Researcher: The surface this antibody Fv covers is mostly helical, with a short stretch of loop at one edge. It belongs to a DUF6616 family protein from an unclassified Methylobacterium.

The target sequence is: MSHYLIELYTAKPAWLALSQDEREHFLSAIDSAMPLLSKAGVEPMTFGRVDPSQRHPASHSFYAVWRCRDEAALEALVSGIAQSGWHDHFDTINACGEGVGLIDHLSQLGDLA

The starting design is: VH: EVQLQQSGAELVKPGASVKLSCTASGFTYKSFFIHWVKQRPEKGLEWIGRISLSDGDTKYDPKFQDKATITADTSSNTAYLQLSSLTSEDTAVYYCAGEDLSREFYWGQGTTLTVSS VL: DIQMTQSPASLSASVGETVTITCRASGNIIGLLAWYQQKQGKSPQLLVYNADDLEDGVPSRFSGSGSGTQYSLKINSLQPEDFGSYYCQHLGIFRLTFGGGTKLEIK

Backbone model:
Amino acid sequence: MSHYLIELYTAKPAWLALSQDEREHFLSAIDSAMPLLSKAGVEPMTFGRVDPSQRHPASHSFYAVWRCRDEAALEALVSGIAQSGWHDHFDTINACGEGVGLIDHLSQLGDLA
Amino acid sequence: EVQLQQSGAELVKPGASVKLSCTASGFTYKSFFIHWVKQRPEKGLEWIGRISLSDGDTKYDPKFQDKATITADTSSNTAYLQLSSLTSEDTAVYYCAGEDLSREFYWGQGTTLTVSS
Amino acid sequence: DIQMTQSPASLSASVGETVTITCRASGNIIGLLAWYQQKQGKSPQLLVYNADDLEDGVPSRFSGSGSGTQYSLKINSLQPEDFGSYYCQHLGIFRLTFGGGTKLEIK
Repeated sequence: MSHYLIELYTAKPAWLALSQDEREHFLSAIDSAMPLLSKAGVEPMTFGRVDPSQRHPASHSFYAVWRCRDEAALEALVSGIAQSGWHDHFDTINACGEGVGLIDHLSQLGDLA
Repeated sequence: EVQLQQSGAELVKPGASVKLSCTASGFTYKSFFIHWVKQRPEKGLEWIGRISLSDGDTKYDPKFQDKATITADTSSNTAYLQLSSLTSEDTAVYYCAGEDLSREFYWGQGTTLTVSS
Repeated sequence: DIQMTQSPASLSASVGETVTITCRASGNIIGLLAWYQQKQGKSPQLLVYNADDLEDGVPSRFSGSGSGTQYSLKINSLQPEDFGSYYCQHLGIFRLTFGGGTKLEIK
């Protein structure tokens, strides 16, 4: 069963204080890790800026959506992000877990106690 | 092609200071980092720290923070490793390793430092 | 901070044997691991990067493997020129972290 990670994040003062060289180095390290994440079963789906003009917008500036082959791939992704120092530079919240189809999800909602 | 040239061997007395150099050439990216690595006889490789050749920013392993000072001269693309209050534990080969923006690494030939009475 | 634990510290083997050197990381490093060979008196030389990608010019008898926290370097059909020291290295964002090294001695 596929697993998913949805991230919402905003740059922290620590990111804004980095020199351009340090930022480029950090971002290049992320880019160079993508083939390794793919081998681990992690697929980057999409990334973007949060559109604040929509209803119920997140307060964060950016979003990322990842698909993971299984729970182990999700753990690899979450651990990799944590080990990178990402959270020192970006205030992030995560939603992650096993994906289901819409019909099964509607059953989940209906069955709430 | 990227090349790193290190300064020659040093023989110094305990308590003194020494400054080793590493000059980088042939790199194509604006961002280039010089790492310093220590290797004592029969010991492994230990990372000391690194410096950006473009803006002089440094990071250190806490173990070396009071022993080592890393500086750079951006006009000559040269990084320096200064070691203070030398003891026999500082006797080692010191390598510089350059890191370009694509995360490729280039090693210098090493500089032998001997601390002896 | 990631810690790298390399084993064995030393290894003796005969020409033609197959040997395996291992590294354990204290956390998931997602394959951000290199293997280096160092001959006495020489700079470290890259063998494998990204855990299992062989550097150009390195003989195919060398191979890397592993994922998560456990990684291995395998040397098939040892040759006399394979004598030396071997190190794993985690490539962190701002720092390098080395394993303790393995001294490979040919019997």

Modeller: All structures and outcomes here are computed, and no affinity is measured. HC and LC mark the binder's heavy and light chains, each numbered sequentially; residues without either label belong to the target. Each variant is compared with the working design, the best so far.

Researcher: Is the interaction likely to be reinforced by LC D52Y?

Modeller: No, it is likely badly undermined. The aspartate, in CDR-L2, forms a salt bridge with K39, and with tyrosine no reliable binding pose emerges. Losing that charge pair is a plausible cause.

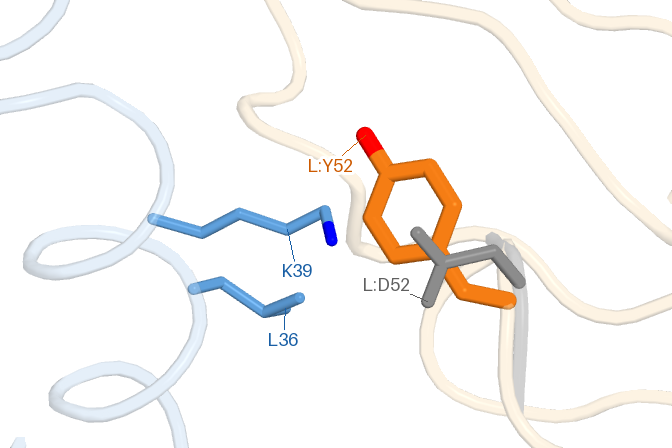
LC D52Y beside L36 and K39, with the old side chain gray, the new one orange and target residues blue. The close-ups each come from a single predicted structure, whose polar contacts are dashed; the description keeps to bonds found in a majority of the models.

Researcher: With LC G31M, would the complex be more or less stable?

Modeller: Much less stable, by prediction. This CDR-L1 glycine only grazes L36, and the variant cannot be placed with confidence. Methionine may lack room, or the loop may need glycine's flexibility.

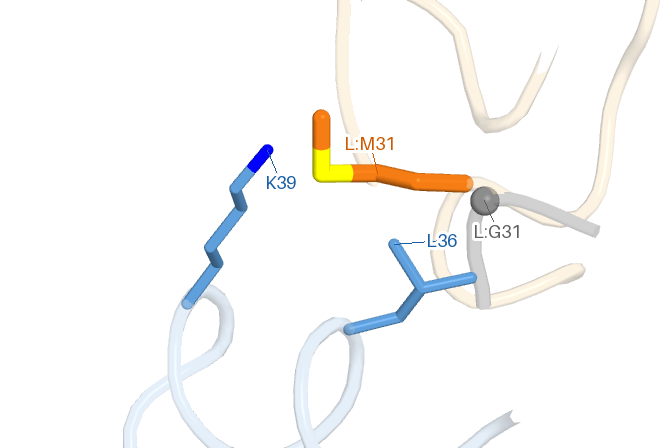
LC G31M with target L36 and K39.

Researcher: Is LC N50M expected to increase affinity?

Modeller: No, a large decrease is expected. The CDR-L2 asparagine rests against L36. Methionine might seem a natural partner for leucine, yet the pose becomes uncertain, perhaps because the longer side chain fits poorly.

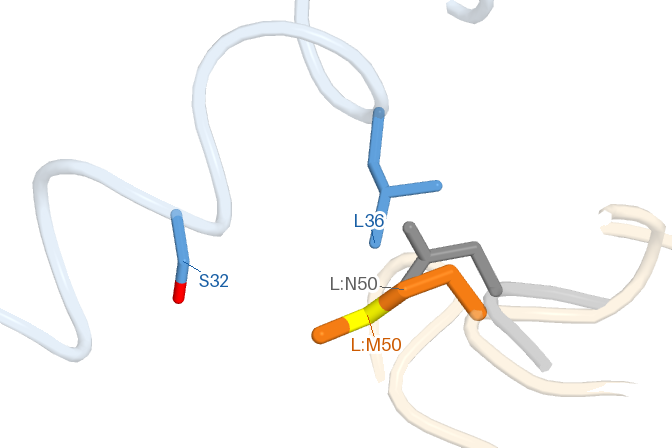
LC N50M, laid onto the earlier design's pose, with target S32 and L36.

Researcher: Is HC D57Y likely to strengthen the interaction?

Modeller: Yes, it is likely strengthened. In CDR-H2, the aspartate sits close to E22, another negative charge. Tyrosine instead lies against L18, S19 and E22, so it probably both relieves repulsion and adds packing. Elsewhere, HC R50 gains a hydrogen bond to H25, while HC L101 loses its packing with S28. This becomes the working design.

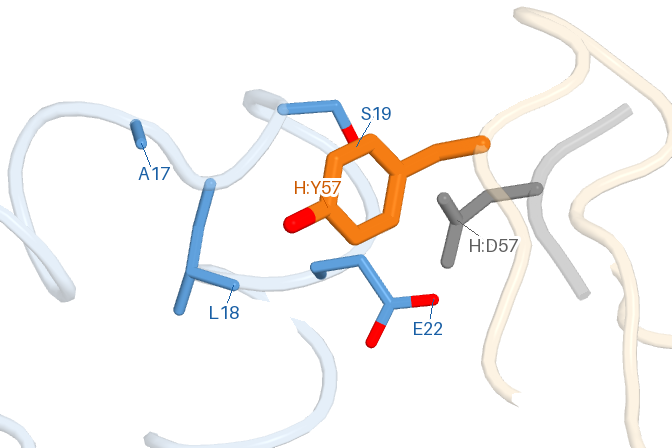
HC D57Y with target A17, L18, S19 and E22.

Researcher: Would HC R103L make the complex more or less stable?

Modeller: Far less stable, the prediction says. The CDR-H3 arginine leans on A29, and leucine leaves no trustworthy pose. Although that contact is with a nonpolar residue, a shorter hydrophobic side chain appears to be no substitute.

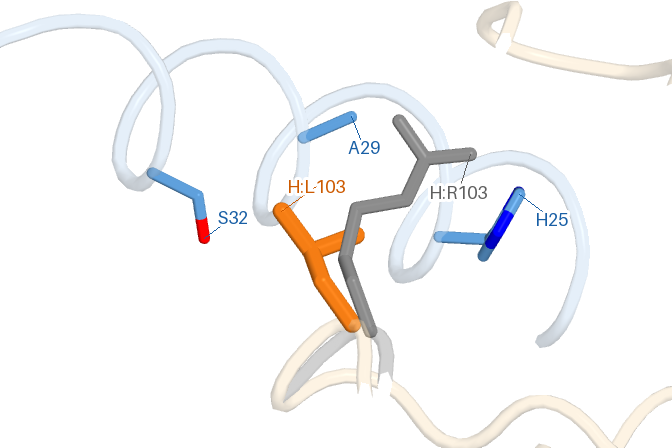
HC R103L, laid onto the earlier design's pose, with target H25, A29 and S32.

Researcher: Should we expect higher affinity from HC L101R?

Modeller: No, little change is expected. The CDR-H3 leucine contacts E24 and H25, whereas arginine just brushes S28, and HC S31 loses its hydrogen bond to D21. The contacts do not explain why this costs so little. The working design keeps leucine.

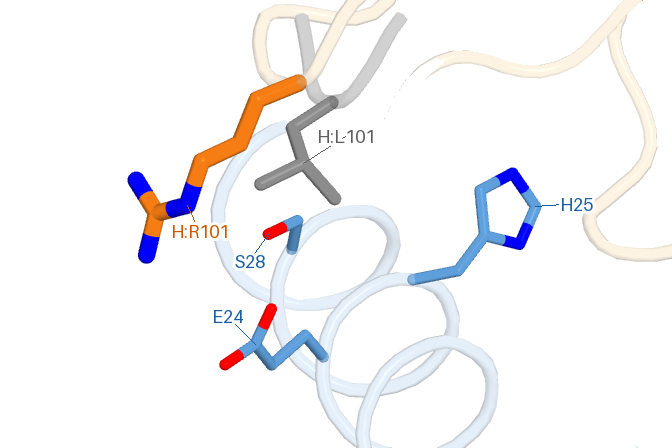
HC L101R with target E24, H25 and S28.

Researcher: Is LC I93N likely to reinforce the interaction?

Modeller: No, it is likely severely weakened. This CDR-L3 isoleucine nestles against F26, A29 and S84, and with asparagine the binder has no dependable placement. A polar amide probably suits that largely nonpolar patch poorly.

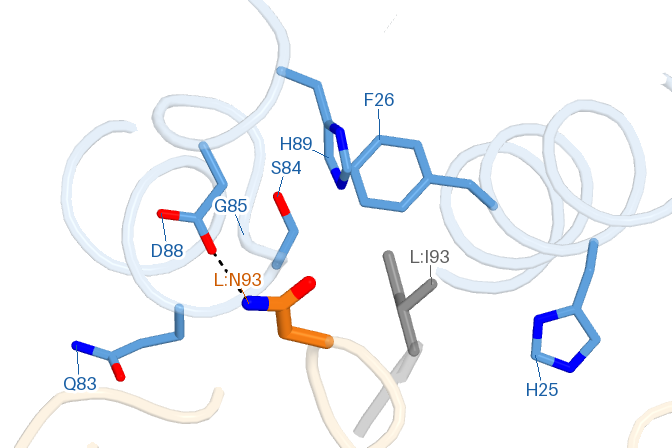
LC I93N with target H25, F26, Q83, S84, G85, D88 and H89.

Researcher: If HC E99D went in, would stability rise or fall?

Modeller: It is predicted to fall sharply. The CDR-H3 glutamate both touches H25 and hydrogen bonds to it. Aspartate keeps the charge but gives no convincing pose, suggesting that being one carbon shorter matters.

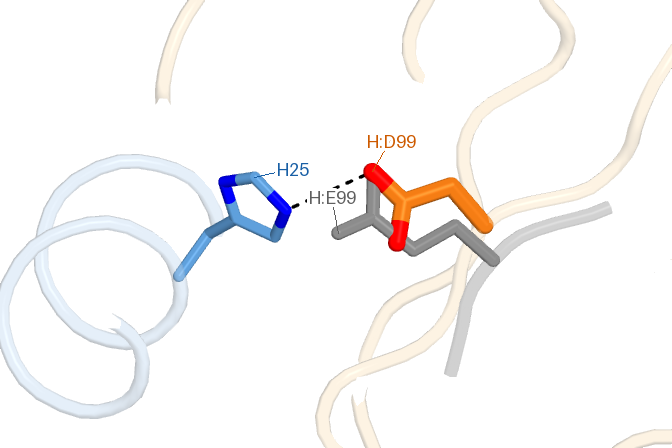
HC E99D with target H25.

Researcher: Is an increase in affinity expected from HC S52K?

Modeller: No, a steep decrease is expected. In the working design, this CDR-H2 serine hydrogen bonds to D21. Lysine could in principle pair with that acid, but the complex is no longer modelled confidently. It may be too long for a spot that serine already reaches.

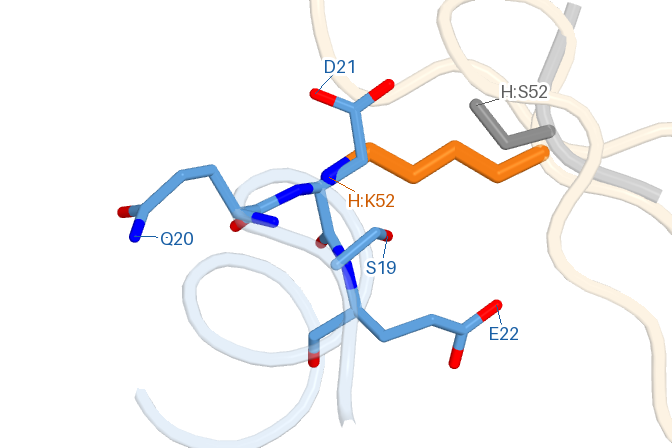
HC S52K, laid onto the earlier design's pose, with target S19, Q20, D21 and E22.

Researcher: Is the interaction likely to benefit from LC N28Q?

Modeller: No, it is likely left much as it is. The CDR-L1 asparagine currently touches S79, and the longer glutamine reaches A76 too. LC F94 picks up contact with G85, while HC R50 loses its hydrogen bond to H25. These shifts may offset one another, and the substitution is not kept.

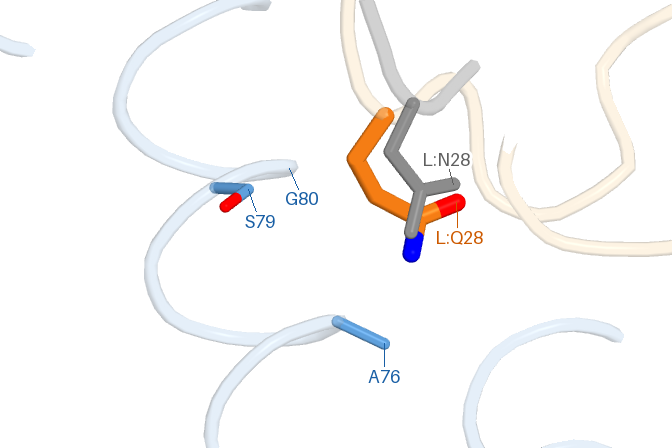
LC N28Q with target A76, S79 and G80.

Researcher: Would the complex be more or less stable with HC R103N?

Modeller: Less stable, as modelled. Arginine's packing with A29 gives way to glancing contacts with H25, A29 and S32, and HC Y57 loses its packing with S19. Since leucine also fares badly here, arginine's length, its charge or both seem to matter.

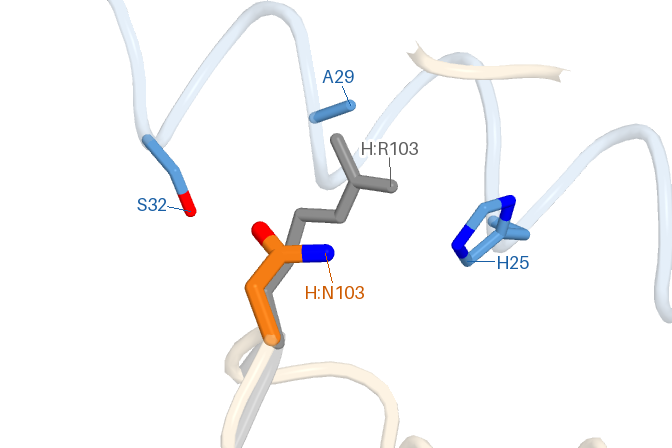
HC R103N with target H25, A29 and S32.

Researcher: Is HC L101N expected to raise affinity?

Modeller: No, a decrease is expected. Asparagine gives up leucine's contacts with E24 and H25 and merely skims S28, while HC Y57 loses its packing with S19. Arginine gives up the same leucine contacts without a clear penalty, so their loss is not the whole explanation. A larger side chain with more hydrocarbon may be preferred.

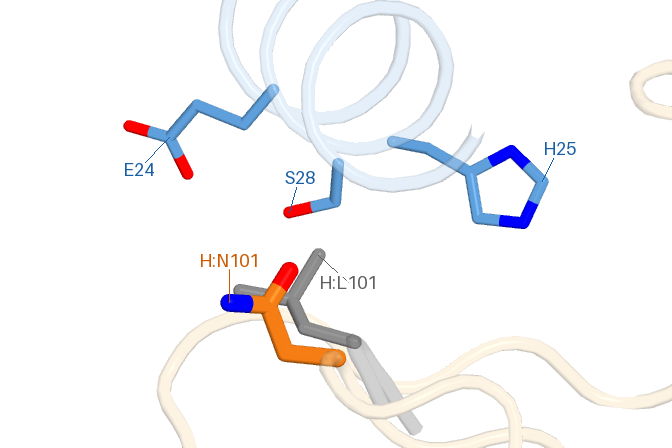
HC L101N with target E24, H25 and S28.

Researcher: Is HC D55S likely to reinforce the interaction?

Modeller: Yes, it is likely reinforced. The CDR-H2 aspartate hydrogen bonds to S19 but also presses against the like-charged D21. Serine hydrogen bonds to D21 instead. Trading repulsion for attraction apparently outweighs the losses, which include the hydrogen bonds from HC S31 to D21 and HC R50 to H25, and HC F33's packing with D21. Serine joins HC Y57 in the working design.

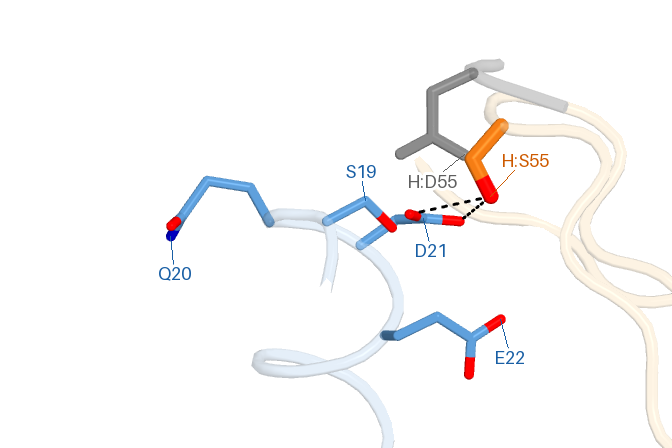
HC D55S with target S19, Q20, D21 and E22.

Researcher: Would HC E99N leave the complex more or less stable?

Modeller: Much less stable, according to the prediction. No credible pose remains once asparagine replaces the glutamate that engages H25. Asparagine and aspartate are both shorter than glutamate, so reach is a plausible shared problem.

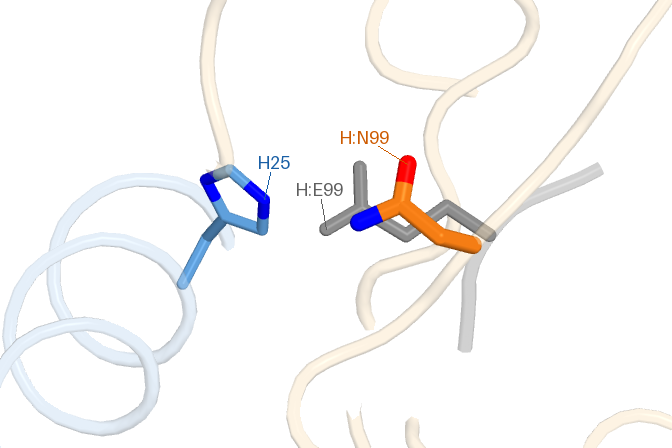
HC E99N, laid onto the earlier design's pose, with target H25.

Researcher: Is HC S31Y expected to increase affinity?

Modeller: Yes, a large increase is expected. This CDR-H1 serine now hydrogen bonds to E24, whereas tyrosine spreads across Q20, D21 and E24. The ring's broad contact probably more than repays the lost bond. HC R50 also regains its hydrogen bond to H25, HC S55 adds a backbone hydrogen bond to D21, and HC S54 switches from hydrogen bonding with D21 to resting against it. The working design takes this substitution.

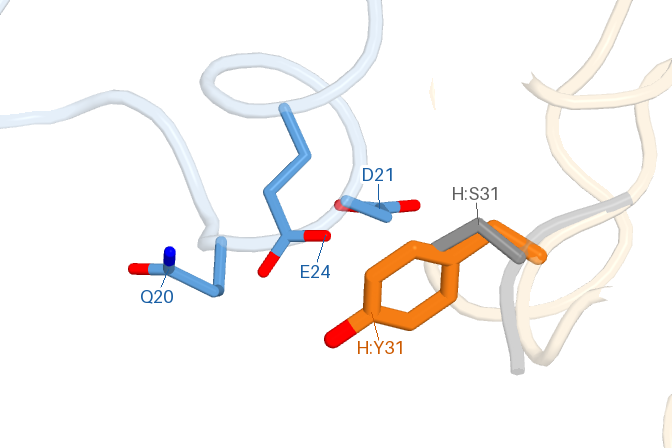
HC S31Y with target Q20, D21 and E24.

Researcher: Is the interaction likely to be strengthened by HC S54R?

Modeller: No, it is likely weakened. The CDR-H2 serine sits snugly against D21, while arginine makes only faint contact despite its opposite charge. A small side chain seems to fit better, so serine stays.

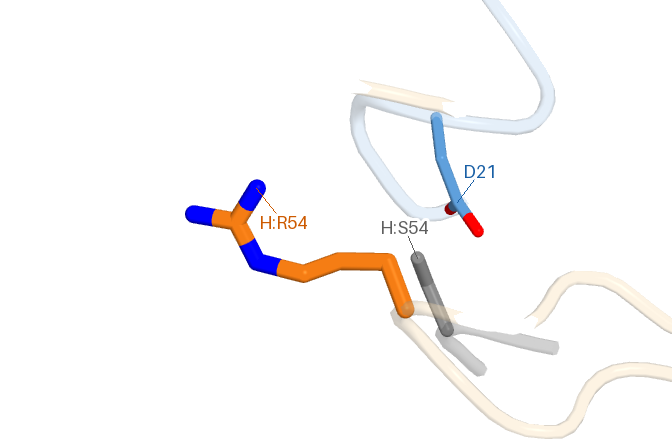
HC S54R with target D21.

Researcher: Which design is best overall?

Modeller: The one combining HC D57Y, HC D55S and HC S31Y. It is predicted to bind far better than the start, with a confidently modelled interface.

Its sequence is: VH: EVQLQQSGAELVKPGASVKLSCTASGFTYKYFFIHWVKQRPEKGLEWIGRISLSSGYTKYDPKFQDKATITADTSSNTAYLQLSSLTSEDTAVYYCAGEDLSREFYWGQGTTLTVSS VL: DIQMTQSPASLSASVGETVTITCRASGNIIGLLAWYQQKQGKSPQLLVYNADDLEDGVPSRFSGSGSGTQYSLKINSLQPEDFGSYYCQHLGIFRLTFGGGTKLEIK

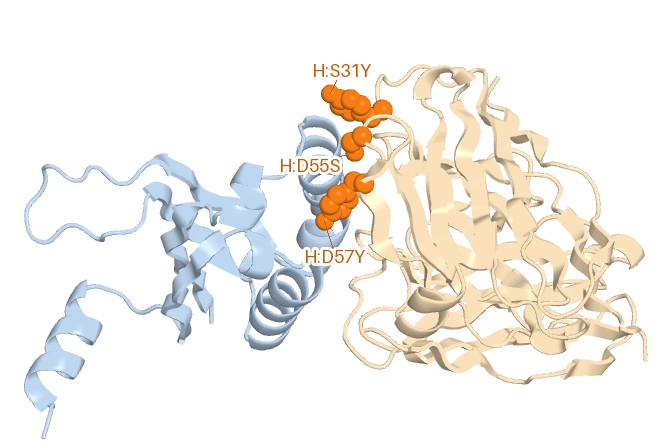
The final complex, with the target pale blue, the binder pale orange and side chains that differ from the start as orange spheres.

Researcher: What does this target want from a binder?

Modeller: Around the acidic D21, E22 and E24, the predictions favor tyrosines at HC 31 and HC 57 for broad packing, and small serines at HC 52, HC 54 and HC 55 beside D21. HC K30 and HC R50 form salt bridges with E24 and E22 in the final model, though neither is varied.

Along the same helix, they favor a full-length glutamate at HC 99 for H25, arginine at HC 103 over A29, and leucine or arginine at HC 101. On the light chain, they favor hydrophobic LC I93 against F26 and S84, compact LC G31 and LC N50 beside L36, and acidic LC D52 opposite K39. LC 28 tolerates either amide.

They argue against aspartates next to D21 and E22, long basic side chains in place of the serines at HC 52 and HC 54, extra bulk near L36, and shorter replacements at HC 99 and HC 103.